Target, protein adenylyltransferase (possibly a single domain of it): MEKEEILKLIRNLNPQIQDKYNAQIKAIFGSYVRGEETPDSDLDVLVEFNESANLLDLVELSQFLEDEIHINIDVVPIDTVRKEIKKQVMKEAILV

Starting binder, an antibody Fv: VH: QITLKESGPTLVKPTQTLTLTCTFSGFSLSGLSGGISWIRQPPGKALEWLASIDWNDEKYYNPSLKSRLTVTKDTSKNQVVLTMTNMDPVDTATYYCARNLQGALKYWGQGTLVTVSS VL: DIQMTQSPSSLSTSVGDRVTITCRASQDIDLFLAWYQQKPGKAPKLLIYDGPFLRSGVASRFSGSGSGTDFTFTISSLQPEDVATYFCQQGALDPPTFGQGTKLEIK

The predicted pose of the binder on its target:
């Protein structure tokens, strides 16, 4: 699945993701954006969780995305990324 | 649901010490990140950051006001307390506490107007 | 301390117009700028954080861009409910500092 198709699917899913998982996907990054992915690569997604979200929401969101996209998903909460790393991630990130 | 609320006196005389309490719910300062910031806004003027206290009890103060400010927390009560000494009429402002997450102020209290006047 | 300078200080424009507000930092703050909306008598509301990220629940007509020292906040099509004062704030270095605000009105 090409990254443009992935972005379109995520944009369509975001309203449901907000309602069910207290979350919104903000960007994709990593090997899929760089075109360096292998069949075993994760799709890296930056996610905003609201403060009512819990660890179960993260796990269920990851599973939901894998079921919908058929790619391994690495859910990265924005608030957990250190500023130095966030700057580097944002150099390649594609906003949803 | 996250809420923050400022409490304390609304009228203070010049030279007195102001003590404000921020009581919050829906999150804990015993977590792994974030903190509470105190910000003030004189009527019709810009916001000014006063102080912050983080989950690990690190304290930060506006350098221009540092000698007048103390911030403390009581994690068991979900409270943060700001103390500001030697109040002057120019310190009249609305005082806010806010949830600070990595430099962004994501949740704010309603604010409390503190008037400094004889 | 990092000085944040907003322009313009006030702006009057029509419903449906594109609104642009700029914010300049006195030194490099990378991407770490936030934008807030404040209505009279209310606390500020965070709209945009950590660079270009629109906070969940904020209308898509709001956007932020820029890096380094020069930043832009845009409302693509002004709505009546957007009448407010808007502030930028840097969160790159302590102490966090705010712009002086831009008062937005509908003429």
């Amino acid at each position: 699945m090409e990254k443009e198709e992935i972005l379109k699917l995520i944009r369509n899913l975001n309203p449901q993701i907000q309602d069910k998982y207290n979350a919104q996907i903000k960007a994709i990054f990593g090997s899929y954006v760089r075109g360096e992915e292998t069949p075993d690569s994760d799709l890296d997604v930056l996610v905003e969780f609201n403060e009512s979200a819990n660890l179960l929401d993260l796990v269920e969101l990851s599973q939901f995305l894998e079921d919908e996209i058929h790619i391994n998903i690495d859910v990265v909460p924005i608030d957990t990324v250190r500023k130095e790393i966030k700057k580097q991630v944002m150099k390649e990130a594609i906003l949803v | 649901q996250i809420t923050l609320k400022e409490s304390g006196p609304t009228l203070v005389k010049p030279t007195q010490t102001l003590t404000l309490t921020c009581t919050f719910s829906g999150f804990s300062l015993s977590g792994l990140s974030g903190g509470i910031s105190w910000i003030r806004q004189p009527p019709g003027k810009a916001l000014e950051w006063l102080a912050s206290i983080d989950w690990n009890d690190e304290k930060y103060y506006n350098p221009s006001l540092k000698s007048r400010l103390t911030v403390t927390k009581d994690t068991s009560k979900n409270q943060v307390v700001l103390t500001m000494t030697n109040m002057d009429p120019v310190d009249t402002a609305t005082y806010y506490c806010a949830r600070n997450l990595q430099g962004a102020l994501k949740y704010w209290g309603q604010g409390t107007l503190v008037t400094v006047s004889s | 301390d990092i000085q944040m300078t907003q322009s313009p200080s006030s702006l009057s424009t029509s419903v449906g117009d594109r609104v642009t507000i700029t914010c300049r930092a006195s030194q490099d703050i990378d991407l770490f700028l936030a934008w807030y909306q404040q209505k009279p008598g209310k606390a500020p509301k965070l709209l945009i954080y950590d660079g270009p990220f629109l906070r969940s629940g904020v209308a898509s007509r709001f956007s932020g861009s820029g890096s380094g020292t020069d930043f832009t906040f845009t409302i693509s099509s002004l709505q009546p409910e957007d009448v407010a004062t808007y502030f930028c704030q840097q969160g790159a270095l302590d102490p966090p500092t705010f712009g002086q605000g831009t008062k937005l009105e509908i003429k």

Residues were numbered sequentially along each chain. Binder residues are marked HC (heavy chain) or LC (light chain), and unmarked residues are the target's. The starting site combined hydrophobic side chains (Ile78, Met90, Leu95), acids (Glu48, Glu51, Asp79) and lysines (Lys26, Lys83, Lys86, Lys87). The LC covered most of it, while HC CDR3 reached Glu51, Asp79, Val81 and Lys86.

Nothing was measured at the bench; every structure and outcome was computed. Each trial began from the parent sequence, the best design at that point, and its substitutions were kept only if the variant improved on it.

In trial 1, the binder bearing lysine in place of HC Arg99 and tyrosine in place of LC Asp50 was predicted to fall far short of the parent sequence. LC Asp50 had rested against Lys86 in a salt bridge, whereas HC Arg99 had no lasting target contact. The variant could not be placed reliably. Losing the charge pair was a plausible cause, though an indirect effect of the HC substitution remained possible.

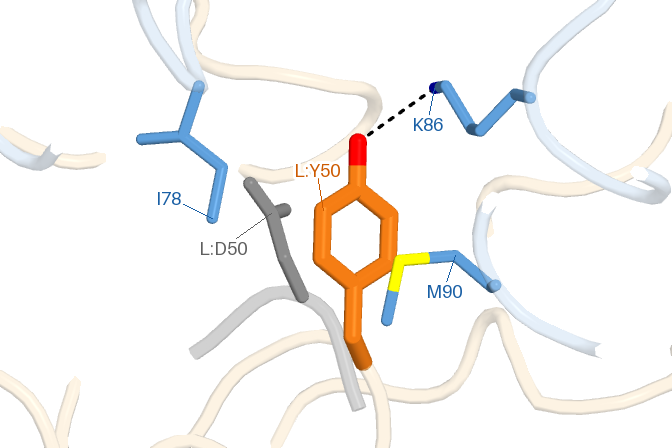
Tyrosine in place of LC Asp50 near Ile78, Lys86 and Met90, with the old side chain gray, the new one orange and target residues blue. Here and below, any dashes link polar atoms that lie close in one sampled model; the text follows the consensus of the predictions, so the two can differ.

In trial 2, the computed outcome for lysine in place of LC Phe53 and glycine in place of LC Ala92 was a large loss. LC Phe53 had nestled among Lys26, Ile78, Met90 and Leu95, while LC Ala92 only grazed Lys83. No dependable pose emerged. A positive charge probably suited this largely hydrophobic patch poorly, especially beside a target lysine.

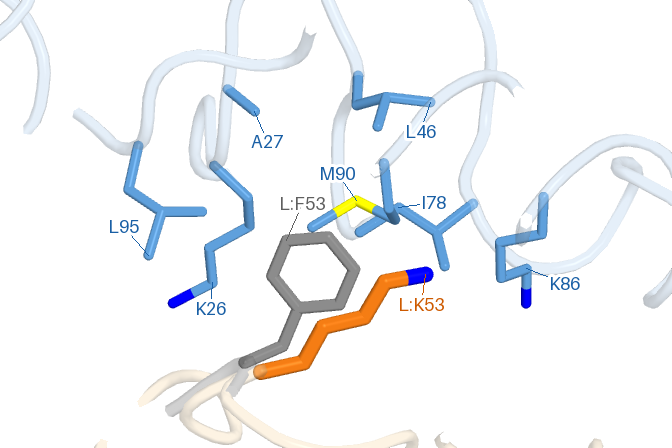
Lysine in place of LC Phe53, overlaid on the earlier pose, with Lys26, Ile78, Met90 and Leu95.

In trial 3, phenylalanine in place of LC Leu31 and asparagine in place of LC Pro52 left predicted binding about unchanged. LC Phe31 kept the contact with Met90 and added Lys86 and Lys87, but LC Asn52 gave up the proline's packing against Met90 and Leu95. HC Gln102 also lost hydrogen bonds to the Val81 backbone and Lys86. Gains and losses may have cancelled.

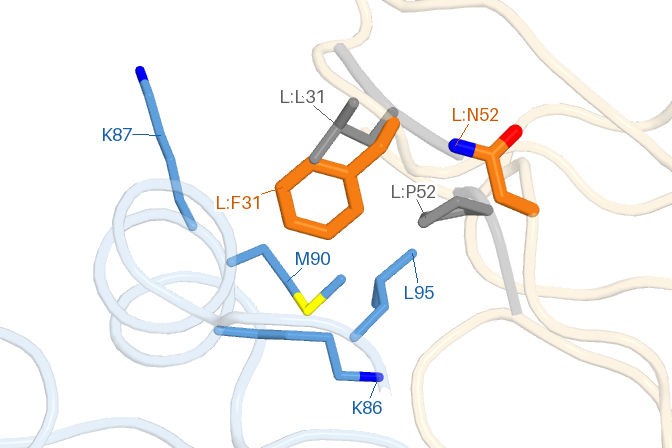
Phenylalanine in place of LC Leu31 and asparagine in place of LC Pro52, with Lys86, Lys87, Met90 and Leu95.

In trial 4, tyrosine in place of both LC Phe32 and LC Phe53, with asparagine in place of LC Tyr49, severely compromised the modelled affinity. LC Tyr49, a framework residue, had hydrogen-bonded to Glu48 and lain against it and Ile78, and LC Phe32 had leaned on Lys83. The variant's placement was uncertain. Asparagine may have been too short to span the same surface, or the added hydroxyls hard to accommodate.

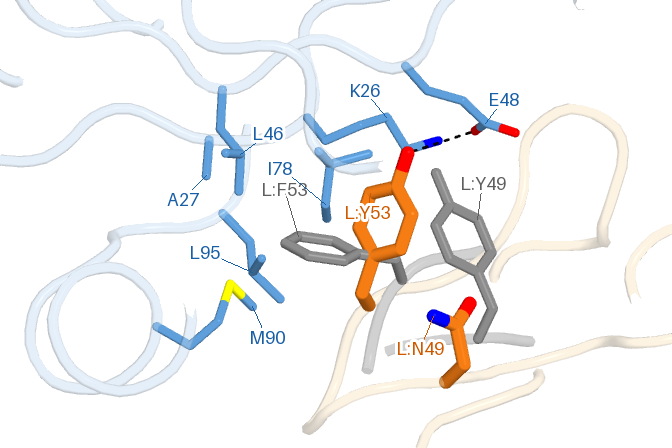
Tyrosine in place of LC Phe53 and asparagine in place of LC Tyr49, with Lys26, Glu48, Ile78 and Met90.

In trial 5, with histidine in place of HC Lys106 and lysine in place of LC Tyr49, the binder was expected to bind less strongly. HC Lys106 had formed a salt bridge with Asp79, which a mostly neutral histidine would struggle to keep. LC Lys49 lacked the ring that had covered Glu48 and Ile78. No trustworthy pose was obtained, and either change could have contributed.

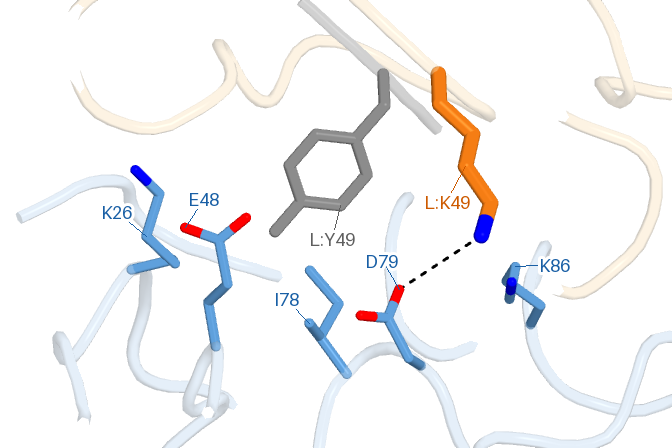
Lysine in place of LC Tyr49, with Glu48, Ile78 and Asp79.

In trial 6, isoleucine in place of HC Leu101, tryptophan in place of LC Asp30 and glutamate in place of LC Ala92 helped predicted binding. LC Trp30 still lay against Lys87, and the salt bridge to that lysine passed from LC Asp30 to LC Glu92, whose backbone also hydrogen-bonded to Lys83. HC Ile101 settled against Asp79, which the leucine had only brushed. Lys87 may have benefited from both a broad ring along its aliphatic stem and an acid at its tip. All three substitutions entered the parent sequence.

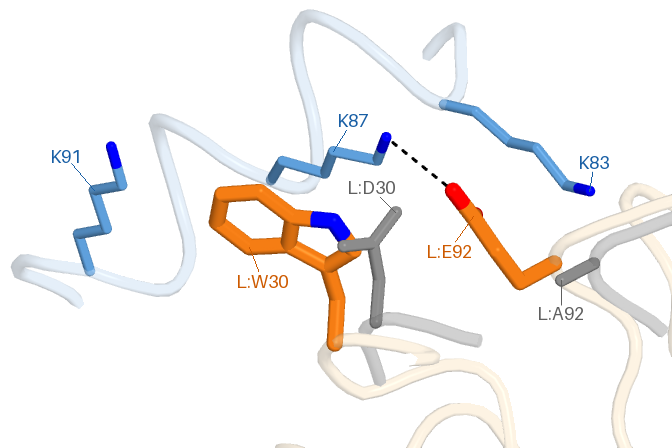
Tryptophan in place of LC Asp30 and glutamate in place of LC Ala92, with Lys83, Lys87 and Lys91.

In trial 7, the binder bearing leucine in place of both HC Ile101 and LC Phe32 underperformed the new parent sequence in the prediction. The restored HC Leu101 kept contact with Asp79. LC Leu32, however, met Lys86 instead of Lys83 and Lys87, and HC Gln102 rearranged its hydrogen bonds. The missing ring seemed the likelier cause, and a new salt bridge from LC Asp94 to Lys83 did not compensate.

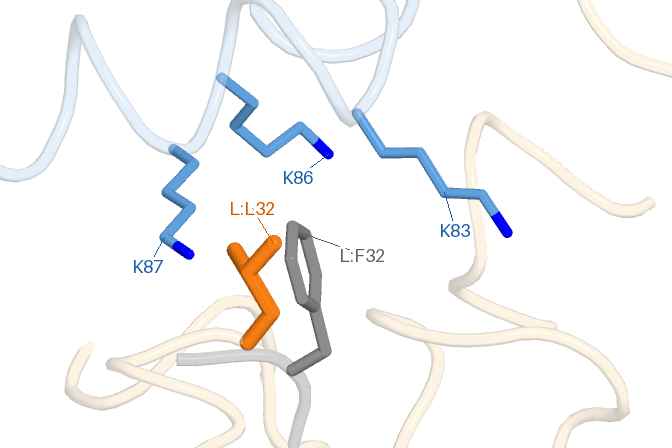
Leucine in place of LC Phe32, with Lys83, Lys86 and Lys87.

In trial 8, the predicted result of arginine in place of HC Ile101 and tryptophan in place of LC Gly91 was a large loss. HC Arg101 formed salt bridges with Glu51 and Asp79, and LC Trp91 retained the backbone hydrogen bond to Lys83. Meanwhile HC Lys106 switched from Asp79 to Glu48, and HC Gln102 left Val81 and Lys86 for Ile78. The added bulk may have disturbed HC CDR3 at a cost greater than the new charge pairs repaid.

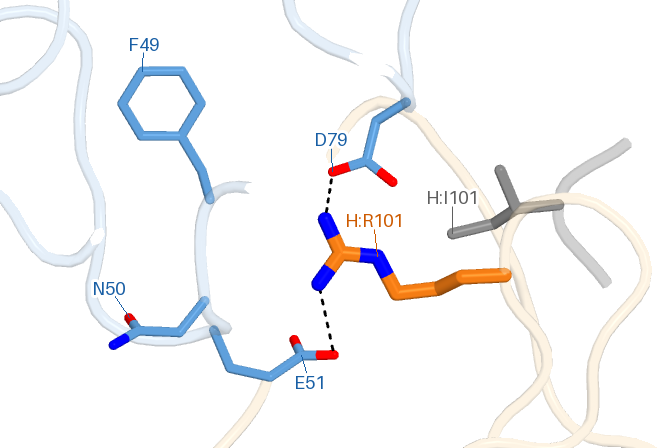
Arginine in place of HC Ile101, with Glu51 and Asp79.

In trial 9, alanine in place of HC Gly31, asparagine in place of HC Gln102 and valine in place of LC Leu54 made little difference to modelled binding. HC Ala31, like the glycine, had no steady partner. HC Asn102 bonded to the Asp79 backbone instead of the Val81 backbone and Lys86. LC Val54 preserved the hydrogen bond to Lys26, as might be expected of a bond made by the binder's main chain.

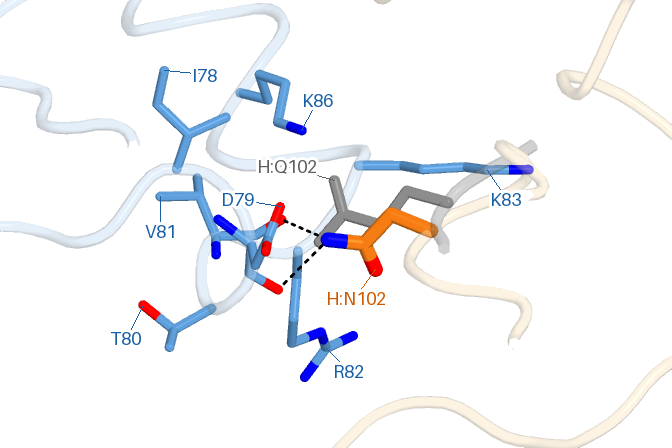
Asparagine in place of HC Gln102, with Asp79, Val81 and Lys86.

In trial 10, introducing tyrosine in place of LC Trp30, glutamate in place of LC Phe32 and arginine in place of LC Ser56 gave a much poorer computed affinity. LC Tyr30 stayed against Lys87. LC Glu32 traded the ring's packing on Lys83 and Lys87 for a salt bridge with Lys86. LC Arg56 lay against Asn22, Glu48 and Asn50 and kept its backbone bond, but lost the serine's side-chain hydrogen bonds to Gln24 and Glu48. As in trial 7, the result suggested, without isolating it, a role for the LC Phe32 ring.

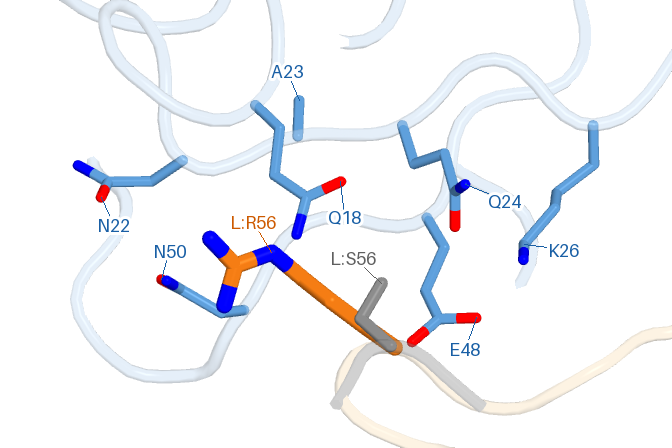
Arginine in place of LC Ser56, with Asn22, Gln24, Glu48 and Asn50.

In trial 11, given asparagine in place of HC Ser33 and valine in place of LC Pro52, the binder was predicted to bind more strongly. HC Asn33 hydrogen-bonded to the backbone of Asp79, a residue the shorter serine had scarcely reached. LC Val52 maintained hydrophobic contact with Leu95, and LC Leu31 gained contact with Lys86. These gains apparently outweighed losing the salt bridge from HC Lys106 to Asp79. Both substitutions were carried forward.

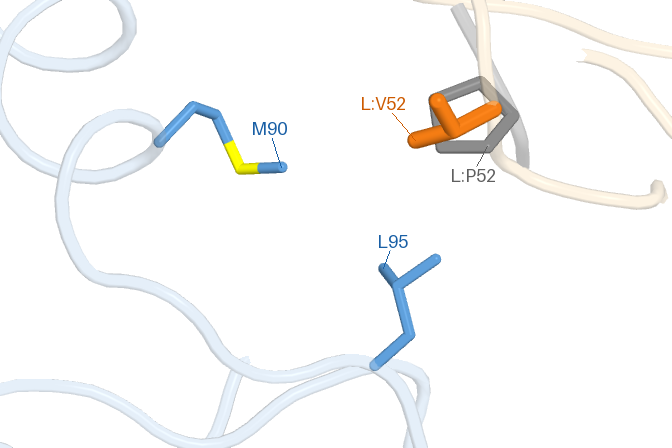
Valine in place of LC Pro52, with Met90 and Leu95.

In trial 12, the binder bearing lysine in place of LC Arg55 and alanine in place of LC Pro95 was computed to perform like the updated parent sequence. LC Arg55 had skimmed Lys26 and Glu48, and the lysine skimmed only Glu48. Neither LC Pro95 nor its replacement engaged the target steadily. HC Lys106 regained its bridge to Asp79 without evident benefit.

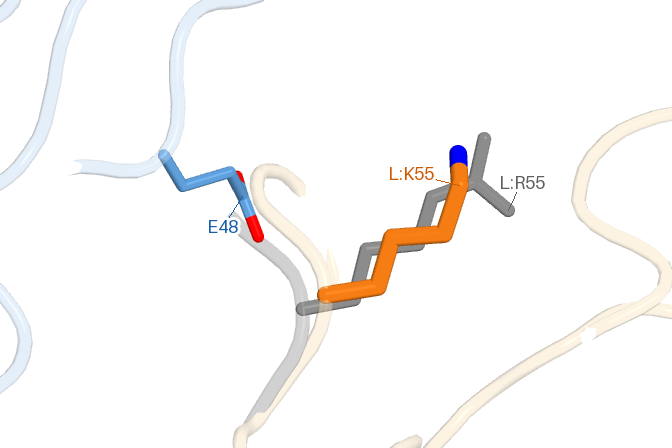
Lysine in place of LC Arg55, with Glu48.

In trial 13, the modelled outcome for arginine in place of LC Tyr49 and glutamine in place of LC Glu92 was a loss. LC Arg49 kept Ile78 and paired with Asp79, but abandoned Glu48 and brought positive charge close to Lys86. Neutral LC Gln92 lost both the Lys87 salt bridge and the backbone bond to Lys83, and LC Ser56 lost its backbone bond to Glu48. Repulsion and broken bonds probably outweighed the gains, which included bridges from HC Lys106 to Glu48 and Asp79.

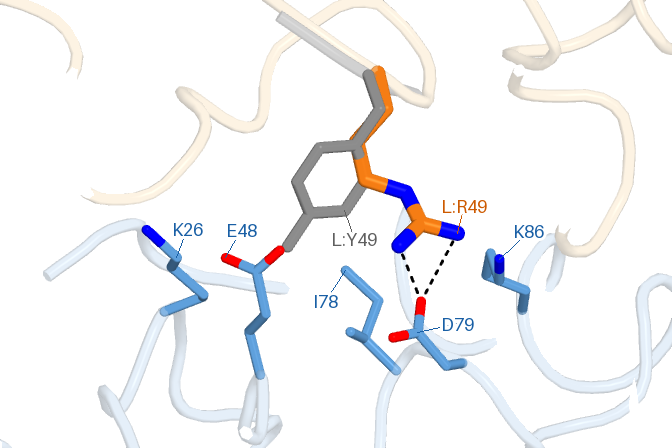
Arginine in place of LC Tyr49, with Glu48, Ile78, Asp79 and Lys86.

In trial 14, proline in place of HC Leu32, arginine in place of HC Trp55 and lysine in place of LC Arg55 left expected binding essentially where it was. All were peripheral: HC Pro32 just reached Thr80, HC Arg55 was as disengaged as the tryptophan, and LC Lys55 brushed Glu48. Elsewhere, HC Lys106 recovered its Asp79 bridge while LC Glu92 lost its backbone bond to Lys83.

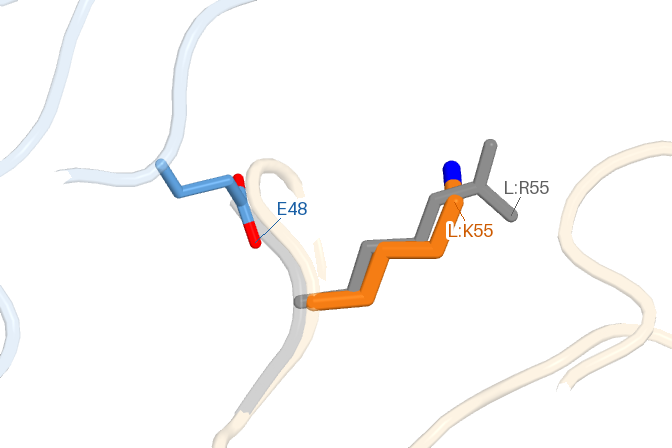
Lysine in place of LC Arg55, shown beside Glu48.

In trial 15, asparagine in place of HC Gln102 and lysine in place of LC Arg55 roughly conserved the predicted affinity. HC Asn102 held the Val81 backbone but dropped the glutamine's contacts with Asp79 and Lys86, and LC Lys55 remained marginal. Renewed contacts from HC Lys106 to Asp79 and from LC Asp50 to Lys86 may have compensated. Together with trial 9, this suggested that either amide could serve.

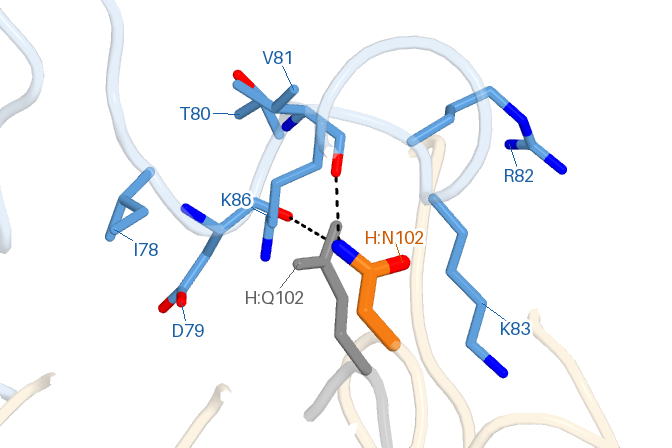
Asparagine in place of HC Gln102, shown beside Asp79, Val81 and Lys86.

In trial 16, glutamine in place of LC Phe53 and tryptophan in place of LC Gly91 greatly hindered computed binding. LC Gln53 lost Ile78, Met90 and Leu95 and barely reached Lys26. LC Trp91 lost the backbone bond to Lys83 and only grazed Lys86. The binder shifted, separating HC Ile2 from Glu51 and HC Gln102 from Asp79. Lost hydrophobic packing, crowding by the tryptophan, or both could have been responsible.

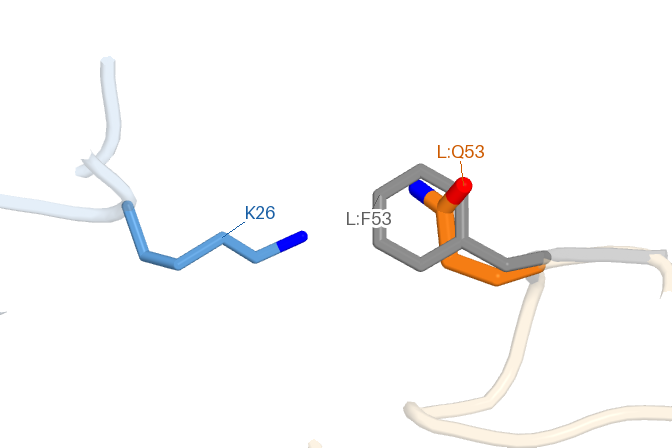
Glutamine in place of LC Phe53 near Lys26, with the old binder overlaid on the new pose.

In trial 17, with proline in place of HC Leu32, aspartate in place of LC Trp30 and alanine in place of LC Glu92, the binder was expected to hold the target less tightly. HC Pro32 made no stable contact. LC Asp30 touched Lys87 without recovering its original salt bridge, LC Ala92 lost the bonds to Lys83 and Lys87, and LC Phe32 exchanged Lys87 for Lys86. Since the proline had been tolerated in trial 14, the two LC reversions were the likelier cause.

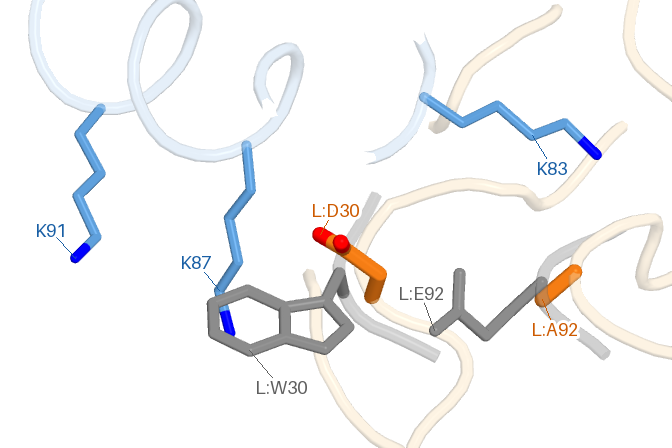
Aspartate in place of LC Trp30 and alanine in place of LC Glu92, with Lys83, Lys87 and Lys91.

In trial 18, asparagine in place of LC Tyr49 and valine in place of LC Phe53 sharply weakened predicted binding. LC Asn49 no longer held Glu48 or Ile78. LC Val53 kept Lys26 and Ile78 but not Met90 or Leu95, suggesting that covering this patch took size as well as hydrophobicity. HC Gln102 also lost its packing against Asp79, and LC Glu92 its backbone bond to Lys83.

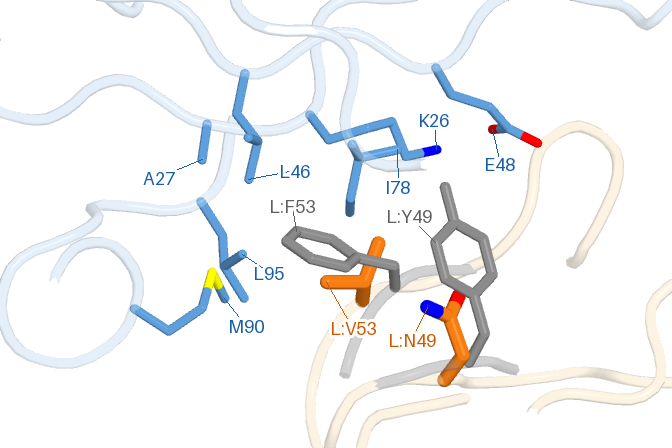
Valine in place of LC Phe53 and asparagine in place of LC Tyr49, with Lys26, Glu48, Ile78, Met90 and Leu95.

The best design overall came from trial 11: VH: QITLKESGPTLVKPTQTLTLTCTFSGFSLSGLNGGISWIRQPPGKALEWLASIDWNDEKYYNPSLKSRLTVTKDTSKNQVVLTMTNMDPVDTATYYCARNIQGALKYWGQGTLVTVSS VL: DIQMTQSPSSLSTSVGDRVTITCRASQDIWLFLAWYQQKPGKAPKLLIYDGVFLRSGVASRFSGSGSGTDFTFTISSLQPEDVATYFCQQGELDPPTFGQGTKLEIK

It carried HC Ile101, LC Trp30 and LC Glu92 from trial 6, plus HC Asn33 and LC Val52. It was predicted to be far better than the starting binder, although confidence in its modelled interface was only moderate.

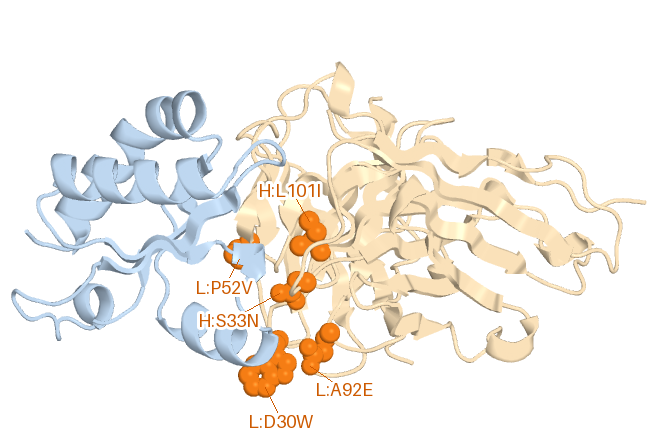
The final complex, with the target pale blue, the binder pale orange and side chains that differ from the start as orange spheres.

Because substitutions always came in groups, preferences at single positions remained inferences. The predictions favored an aromatic LC core: LC Phe53 across Lys26, Ile78, Met90 and Leu95, LC Tyr49 over Glu48 and Ile78, and LC Phe32 against Lys83 and Lys87. Hydrophobic LC Leu31 and LC Val52 extended this cover. The target's helical lysines appeared best served by packing and charge together, with LC Trp30 and acidic LC Glu92 at Lys87, and LC Asp50 paired with Lys86. On the HC, the favored design had HC Ile101, along with the amides HC Asn33 and HC Gln102 bonding to the target backbone around Asp79 and Val81.

The predictions argued against replacing the core rings with smaller or charged side chains, removing the acids facing Lys86 and Lys87, or putting a bulky residue in place of LC Gly91. Changes at the fringe, such as at LC Arg55, made little difference, and extra salt bridges did not rescue variants that had given up aromatic packing.